Sequence changes in a nanobody designed against Cor

The target was the phage exclusion lipoprotein Cor from Erwinia rhapontici: MEILRKSLLILVVVSSASCVTNTPPICHNTAHLSRGDYDIPIFDIRQGVNDKEYRSGSVFGYEWVKRGSFTYTGECDKLAYKVTQ

The starting binder was this 122-residue nanobody: QVQLQESGGGLVQAGGSLRLSCAASGNISGILVMGWYRQAPGKEREFVASITLGGRPYYADSVKGRFTISRDNAKNTVYLQMNSLKPEDTAVYYCAVDRLDRDRSREIPEYWGQGTQVTVSS

A model of the two together, with the target as the first chain:
Amino acid sequence: MEILRKSLLILVVVSSASCVTNTPPICHNTAHLSRGDYDIPIFDIRQGVNDKEYRSGSVFGYEWVKRGSFTYTGECDKLAYKVTQ
Amino acid sequence: QVQLQESGGGLVQAGGSLRLSCAASGNISGILVMGWYRQAPGKEREFVASITLGGRPYYADSVKGRFTISRDNAKNTVYLQMNSLKPEDTAVYYCAVDRLDRDRSREIPEYWGQGTQVTVSS
């Protein structure tokens, strides 16, 4: 049991170099802003007070944003409802 | 409220290069689009370049291949590298921002810097 866990930790350490600093988005939403529609990368999903919230990339980092702030959430909603319902 | 401070403008000869900077402060966590616009004397303000989250850039056709927009998250700053400058690039350059919870019916960004002059001599 412990030998298998140590072996799995070795495999995790080998793969950790690929996921350390550049986690890919899990899905994309669309937001309509002053110059039209923008493709918004989403990195996580949580249950908010009234609806789902998406961890959206921003110019300078990440921000939890209410689902209703996006104009299209079809791709990310498939993941959100699969996970929580 | 977002405050934007441009810098890096100046006088340069045609064919030269300049790098503009726009430092953002205040309520910056919701900024989804940050970009550059320019206004030449007697002309309307026009789009130059923008950067979105994840670093995806967009360019006006007139600057593609010559200008590069980039960001430095540690400094909350967006840069516009302007290469192969032409006299037609002479304008006041403005930094501008969109936040996600903004009124989507507007055709122009809500927050603007004061502008920095770029002059390209022949």

The site on Cor comprised strand residues A31, H32, Y38, I40, P41, F43, G57, Y62, E63 and V65, the loop stretches L33 to R35 and S58 to G61, and helical S69. All structures and binding effects here came from prediction, with nothing measured at the bench. Numbering runs sequentially along each chain and follows no antibody scheme.

The first candidate carried D98→N in the nanobody's CDR3. The starting design could not be placed reliably on Cor, so the aspartate had no assignable partners. The variant was predicted to be affinity-lowering and was dropped. Its placement was also uncertain, so no contact explained the cost of removing the charge.

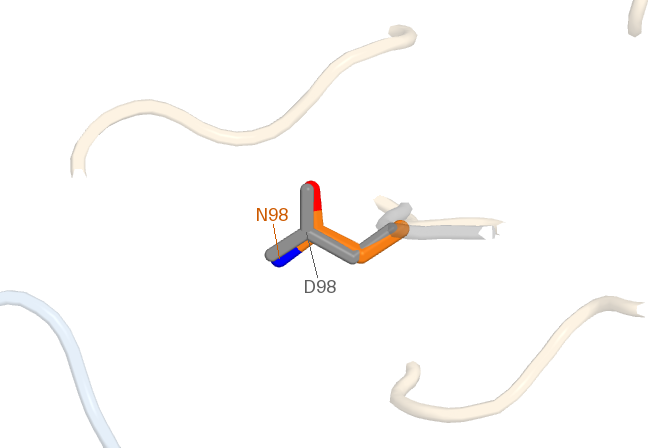
D98→N is overlaid with no target residue in range, and in these close-ups the old side chain is gray, the new one orange and the target blue. The close-ups each come from a single predicted structure, whose polar contacts are dashed; only those that persist from model to model count as bonds in the text.

R56→N replaced a CDR2 arginine whose partners were likewise unknown. Against the target, it made for an essentially unchanged binder in the prediction. Swapping a long, positive side chain for a short amide did not settle the binding mode, and the arginine stayed.

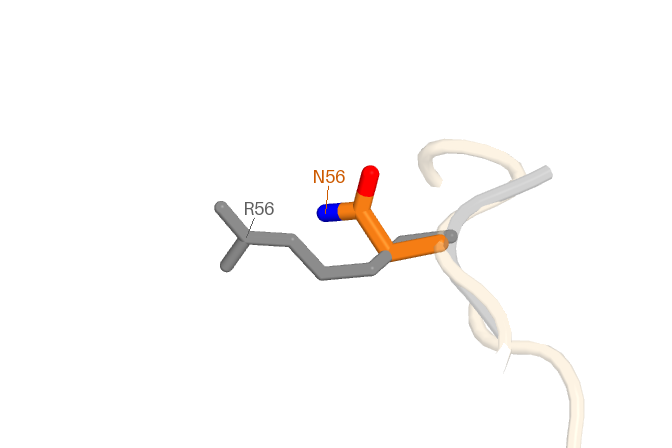
R56→N is overlaid, with no target residue near enough to draw.

L100→F put an aromatic ring in place of a CDR3 leucine, again without known contacts. Following this mutation, the modelled complex showed impaired binding. There was no dependable structure to explain why, and the leucine was retained.

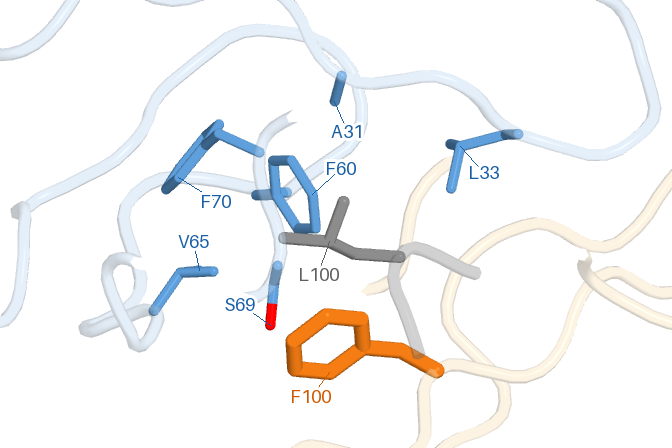
L100→F is shown with Cor's A31, L33, F60, V65, S69 and F70.

I108→H made a hydrophobic CDR3 position more polar, with no established contact to lose. In silico, the variant's affinity was about on par with the best design so far. The docking remained uncertain and the mutation was not kept.

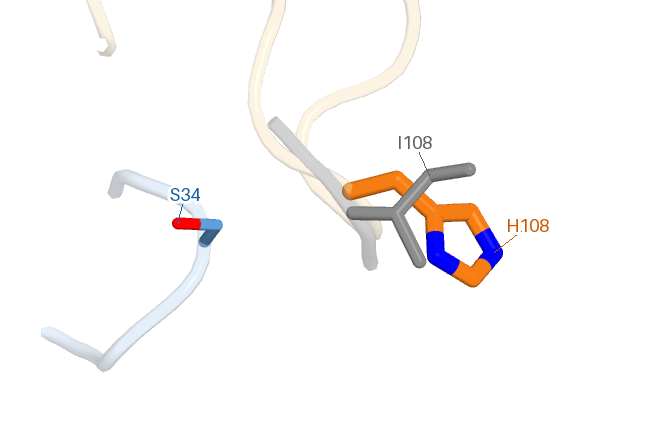
I108→H is overlaid beside Cor's S34.

G54→L added a side chain to a CDR2 glycine that had no defined place against Cor. The model said this left binding about where it was. The extra hydrophobic surface produced no convincing complex, so the starting sequence stood.

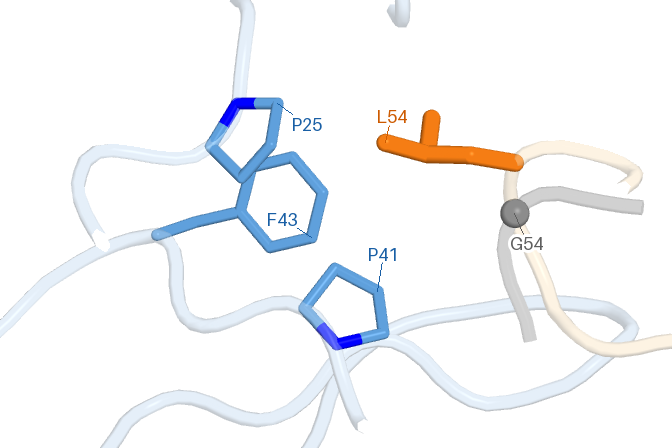
G54→L is shown with Cor's P25, P41 and F43.

L53→G removed the side chain next door, whose partners were also undefined. This variant was predicted to be affinity-enhancing and became the best design so far. The nanobody now docked credibly, with G53 just brushing Cor's P41, G57, S58 and V59. Since glycine offered so little contact itself, the likely benefit was relief from an awkwardly shaped leucine or more freedom for the loop.

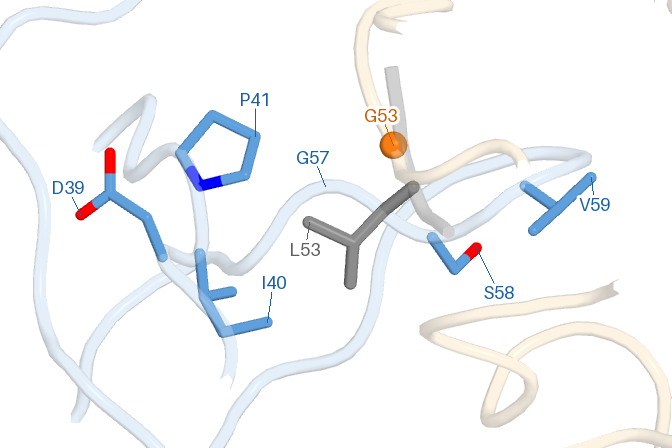
L53→G is shown with Cor's D39, I40, P41, G57, S58 and V59.

On that background, E110→L replaced a CDR3 glutamate that lay against Cor's R35 and formed a salt bridge with it. The computed result was a roughly unchanged binder. The leucine rested against the target's S34 instead. Either the salt bridge was worth little, as is common for exposed ion pairs, or the new packing offset its loss. The glutamate stayed.

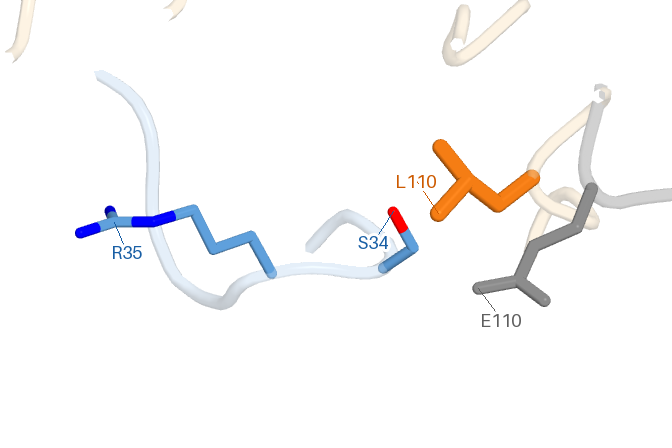
E110→L is shown with Cor's S34 and R35.

D98→T returned to the CDR3 aspartate, which now sat against Cor's L33 and R35, hydrogen-bonded to S34 and formed a salt bridge with R35. Following the mutation, the modelled complex showed severely impaired binding and lost its defined arrangement. Threonine is shorter, branched and neutral, and probably could not reproduce those polar interactions. Together with the asparagine result, this suggested that the carboxylate itself mattered, and it was retained.

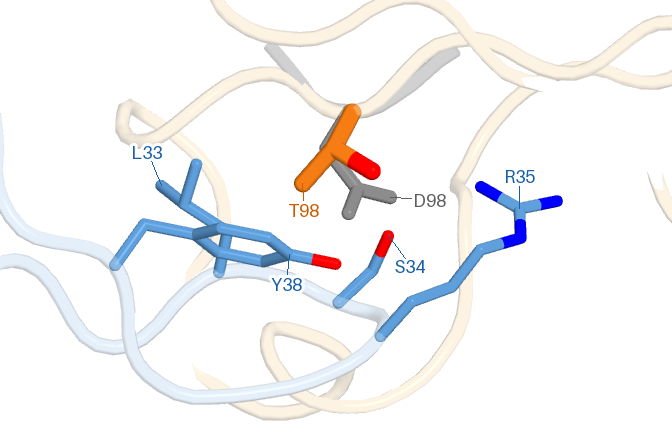
D98→T is overlaid with Cor's L33, S34, R35 and Y38.

R99→S shortened the neighbouring CDR3 arginine, which only grazed Cor's L33. In silico, affinity improved over the best design so far, and the mutation was carried forward. The serine made no lasting contact with the target, but other nanobody residues did: Y37 gained a hydrogen bond to Cor's S34, and S50 gained packing and a hydrogen bond with Cor's Y38. Meanwhile, the binder's L100 lost touch with the target's S69. Removing a bulky, little-used side chain may have let the nanobody seat itself better.

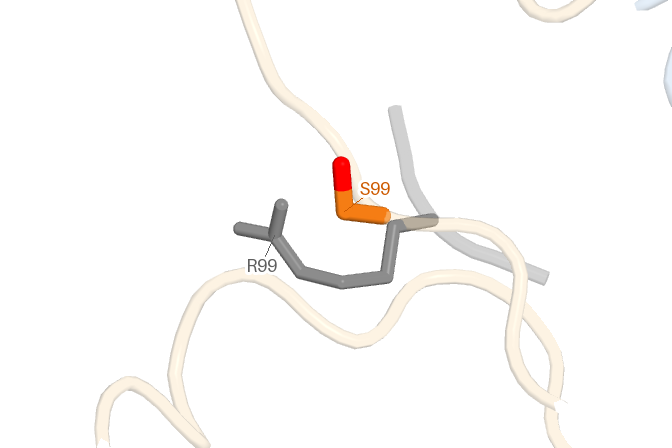
R99→S is shown, with no target residue close enough to include.

L100→H altered the CDR3 leucine, which at this stage leaned on Cor's E63 and V65. The model said this greatly weakened the interface, and it was rejected. The complex was no longer well defined. A valine and the carbon stem of a glutamate plausibly suit an aliphatic partner. Since both polar histidine and nonpolar phenylalanine fared poorly here, shape probably counted as well as hydrophobicity.

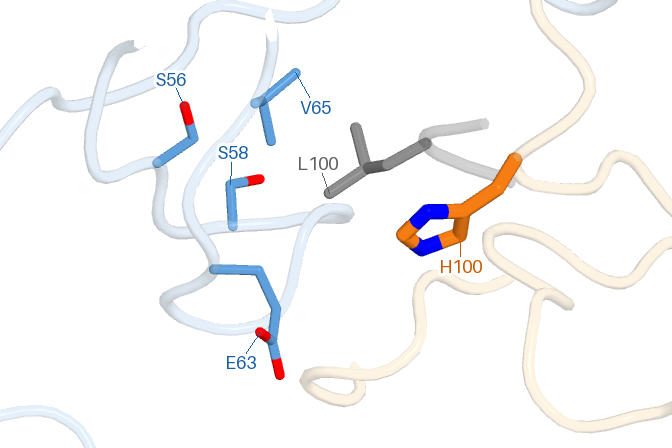
L100→H is shown with Cor's S56, S58, E63 and V65.

S105→P changed a CDR3 serine that made only glancing contact with Cor's H32. The variant was predicted to be strongly affinity-lowering, with no reliable docking, and was discarded. So faint a contact could hardly explain that. Proline restricts the backbone and removes its amide hydrogen, so it may have disrupted the loop shape that presented D98 and L100.

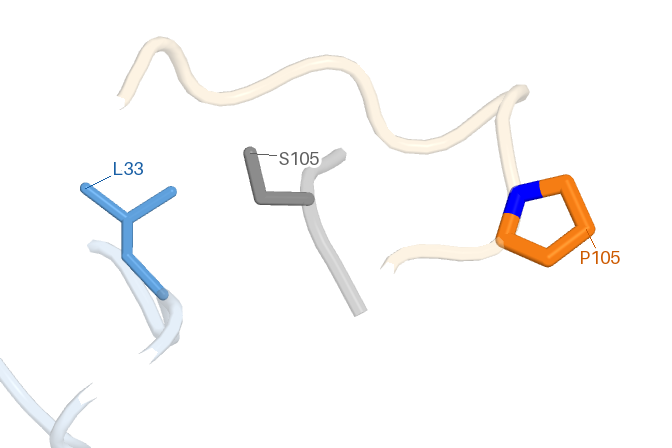
S105→P is overlaid near Cor's L33.

R102→G removed a CDR3 arginine at the very edge of contact with Cor's S69. Against the target, this made for a much worse binder in the prediction, so it was not kept. The glycine had no persistent partner, and the losses appeared elsewhere. The nanobody's S50 gave up its packing and hydrogen bond with Cor's Y38, and its R56 lost a salt bridge to Cor's D39. Glycine's flexibility may have loosened CDR3 and shifted the whole binder.

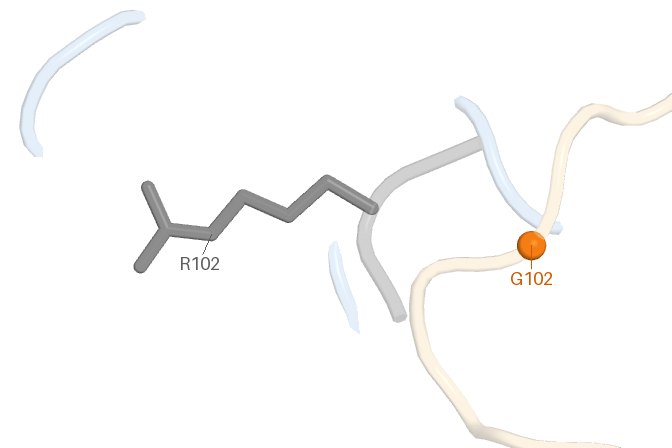
R102→G is overlaid, with no target residue within drawing range.

S29→F replaced a CDR1 serine that hydrogen-bonded to Cor's E63 and also made a backbone hydrogen bond with S58. Following the mutation, the modelled complex showed about the same binding. The phenylalanine kept the S58 bond and traded the E63 bond for contact with Cor's F60. The nanobody also lost the Y37 bond to S34 and the S50 contacts with Y38. Gains and losses apparently cancelled, and the serine stayed.

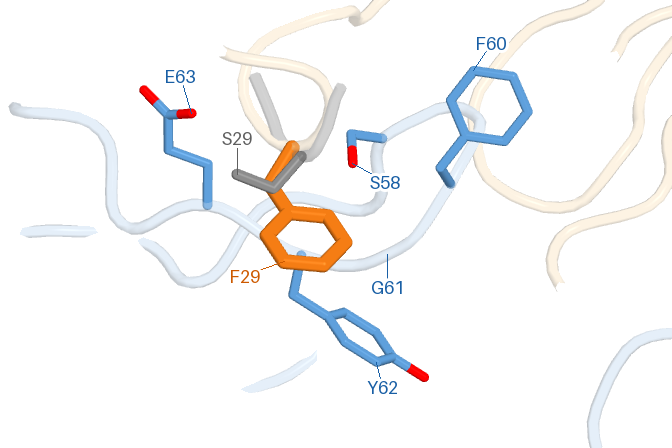
S29→F is shown with Cor's S58, F60, G61, Y62 and E63.

The next candidate combined I31→V and L32→Y in CDR1 with D98→I and L100→F in CDR3. I31 had nestled against Cor's V59 and F60, with a backbone-to-backbone hydrogen bond to V59, and L32 had touched L33. D98 had contacted L33 and hydrogen-bonded to S34, including its backbone, while L100 had rested on E63 and V65. In silico, affinity fell far below the best design so far, and the set was dropped. No trustworthy complex remained. The blame could not be divided, although the earlier single mutations made positions 98 and 100 reasonable suspects.

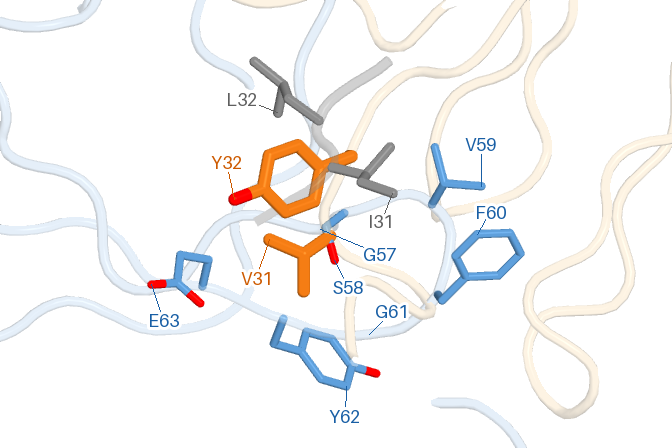
I31→V and L32→Y are overlaid with Cor's residues G57 through E63.

Another candidate combined S29→N in CDR1, G53→F in CDR2, and D101→N and R102→S in CDR3. S29 had been bonded to Cor's S58 and E63, G53 had skimmed P41, G57, S58 and V59, and D101 and R102 had each grazed S69. The model said the combination strengthened the interface, and it became the best design so far.

The new F53 packed against Cor's P41, F43, G57, S58 and Y62. N29 kept only the backbone bond to S58, while N101 and S102 had no consistent partners. Elsewhere, the nanobody lost its M34 contact with V59 and the hydrogen bonds from Y37 to S34 and from S50 to Y38. A flat ring against a proline and aromatic residues was an attractive explanation, though no candidate isolated it. It would mean that leucine's trouble at position 53 was shape more than size. Serine's acceptance at 102 also hinted that the earlier problem there was glycine itself.

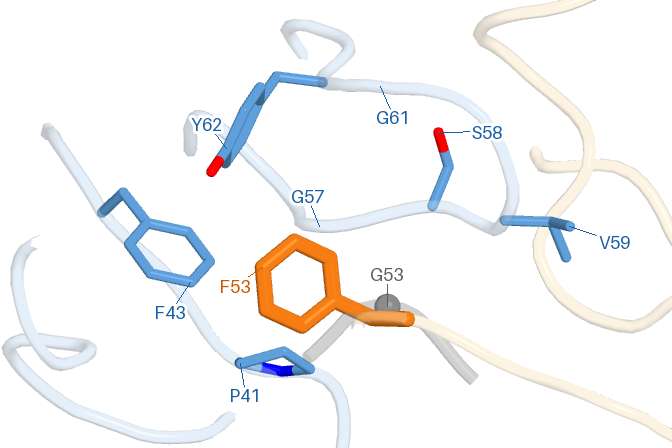
G53→F is shown with Cor's P41, F43, G57, S58, V59, G61 and Y62.

L32→F enlarged a CDR1 leucine that now fitted against Cor's L33, I40 and S58. The variant was predicted to be strongly affinity-lowering and was rejected. The ring lost those partners and only skimmed G57 and V59. The nanobody's Y37 and S50 regained their hydrogen bonds and its Y58 met Cor's R35, but D98 lost its bond to the S34 backbone. The ring probably did not fit the leucine's niche and displaced the binder, at a cost the added contacts did not repay.

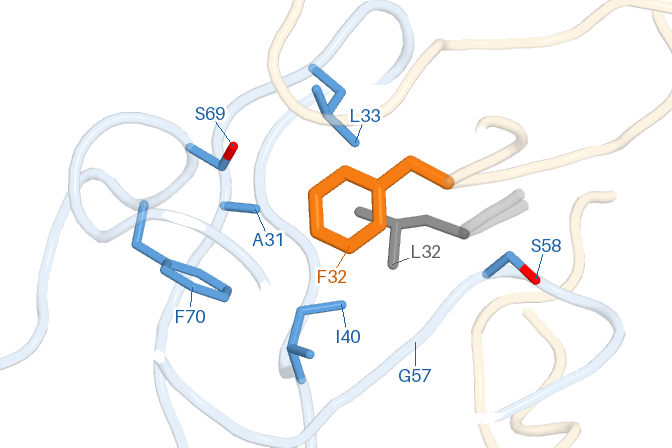
L32→F is shown with Cor's A31, L33, I40, G57, S58, S69 and F70.

The best design overall therefore differed from the start by S29→N, L53→F (by way of glycine), R99→S, D101→N and R102→S. It had a confidently modelled interface and was predicted to bind far better than the original. Its sequence was: QVQLQESGGGLVQAGGSLRLSCAASGNINGILVMGWYRQAPGKEREFVASITFGGRPYYADSVKGRFTISRDNAKNTVYLQMNSLKPEDTAVYYCAVDSLNSDRSREIPEYWGQGTQVTVSS

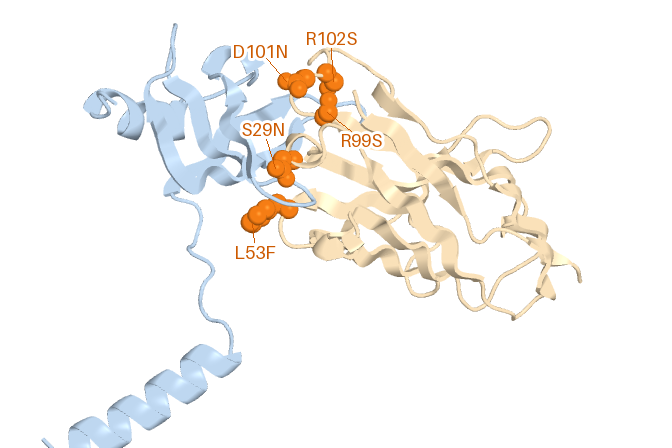
The final complex has Cor in pale blue and the nanobody in pale orange, with side chains that differ from the start as orange spheres.

Taken together, the predictions favored an aspartate at binder position 98 to hydrogen-bond with Cor's S34, a leucine at 32 against L33, I40 and S58, and a leucine at 100 against V65. They also favored a small serine at 99 and, as part of a combination, phenylalanine at 53 against the P41, F43 and Y62 patch.

Other parts of the modelled interface were less well tested. Cor's F60 was surrounded by the nanobody's mostly hydrophobic I28, I31, M34, N73 and V78, while Cor's Y38 met V33, T52 and Y58. Binder residues N29, I31 and R71 tied down the S58–V59 loop through hydrogen bonds involving backbone atoms, and F47 and P109 covered the target's R35 and S34, respectively.

The predictions argued against neutral replacements at 98, rings at 32 or 100, the original leucine at 53, glycine at 102 and proline at 105. Overall, they favored well-fitted hydrophobic side chains around a polar anchor at Cor's S34, with the CDR3 backbone left undisturbed.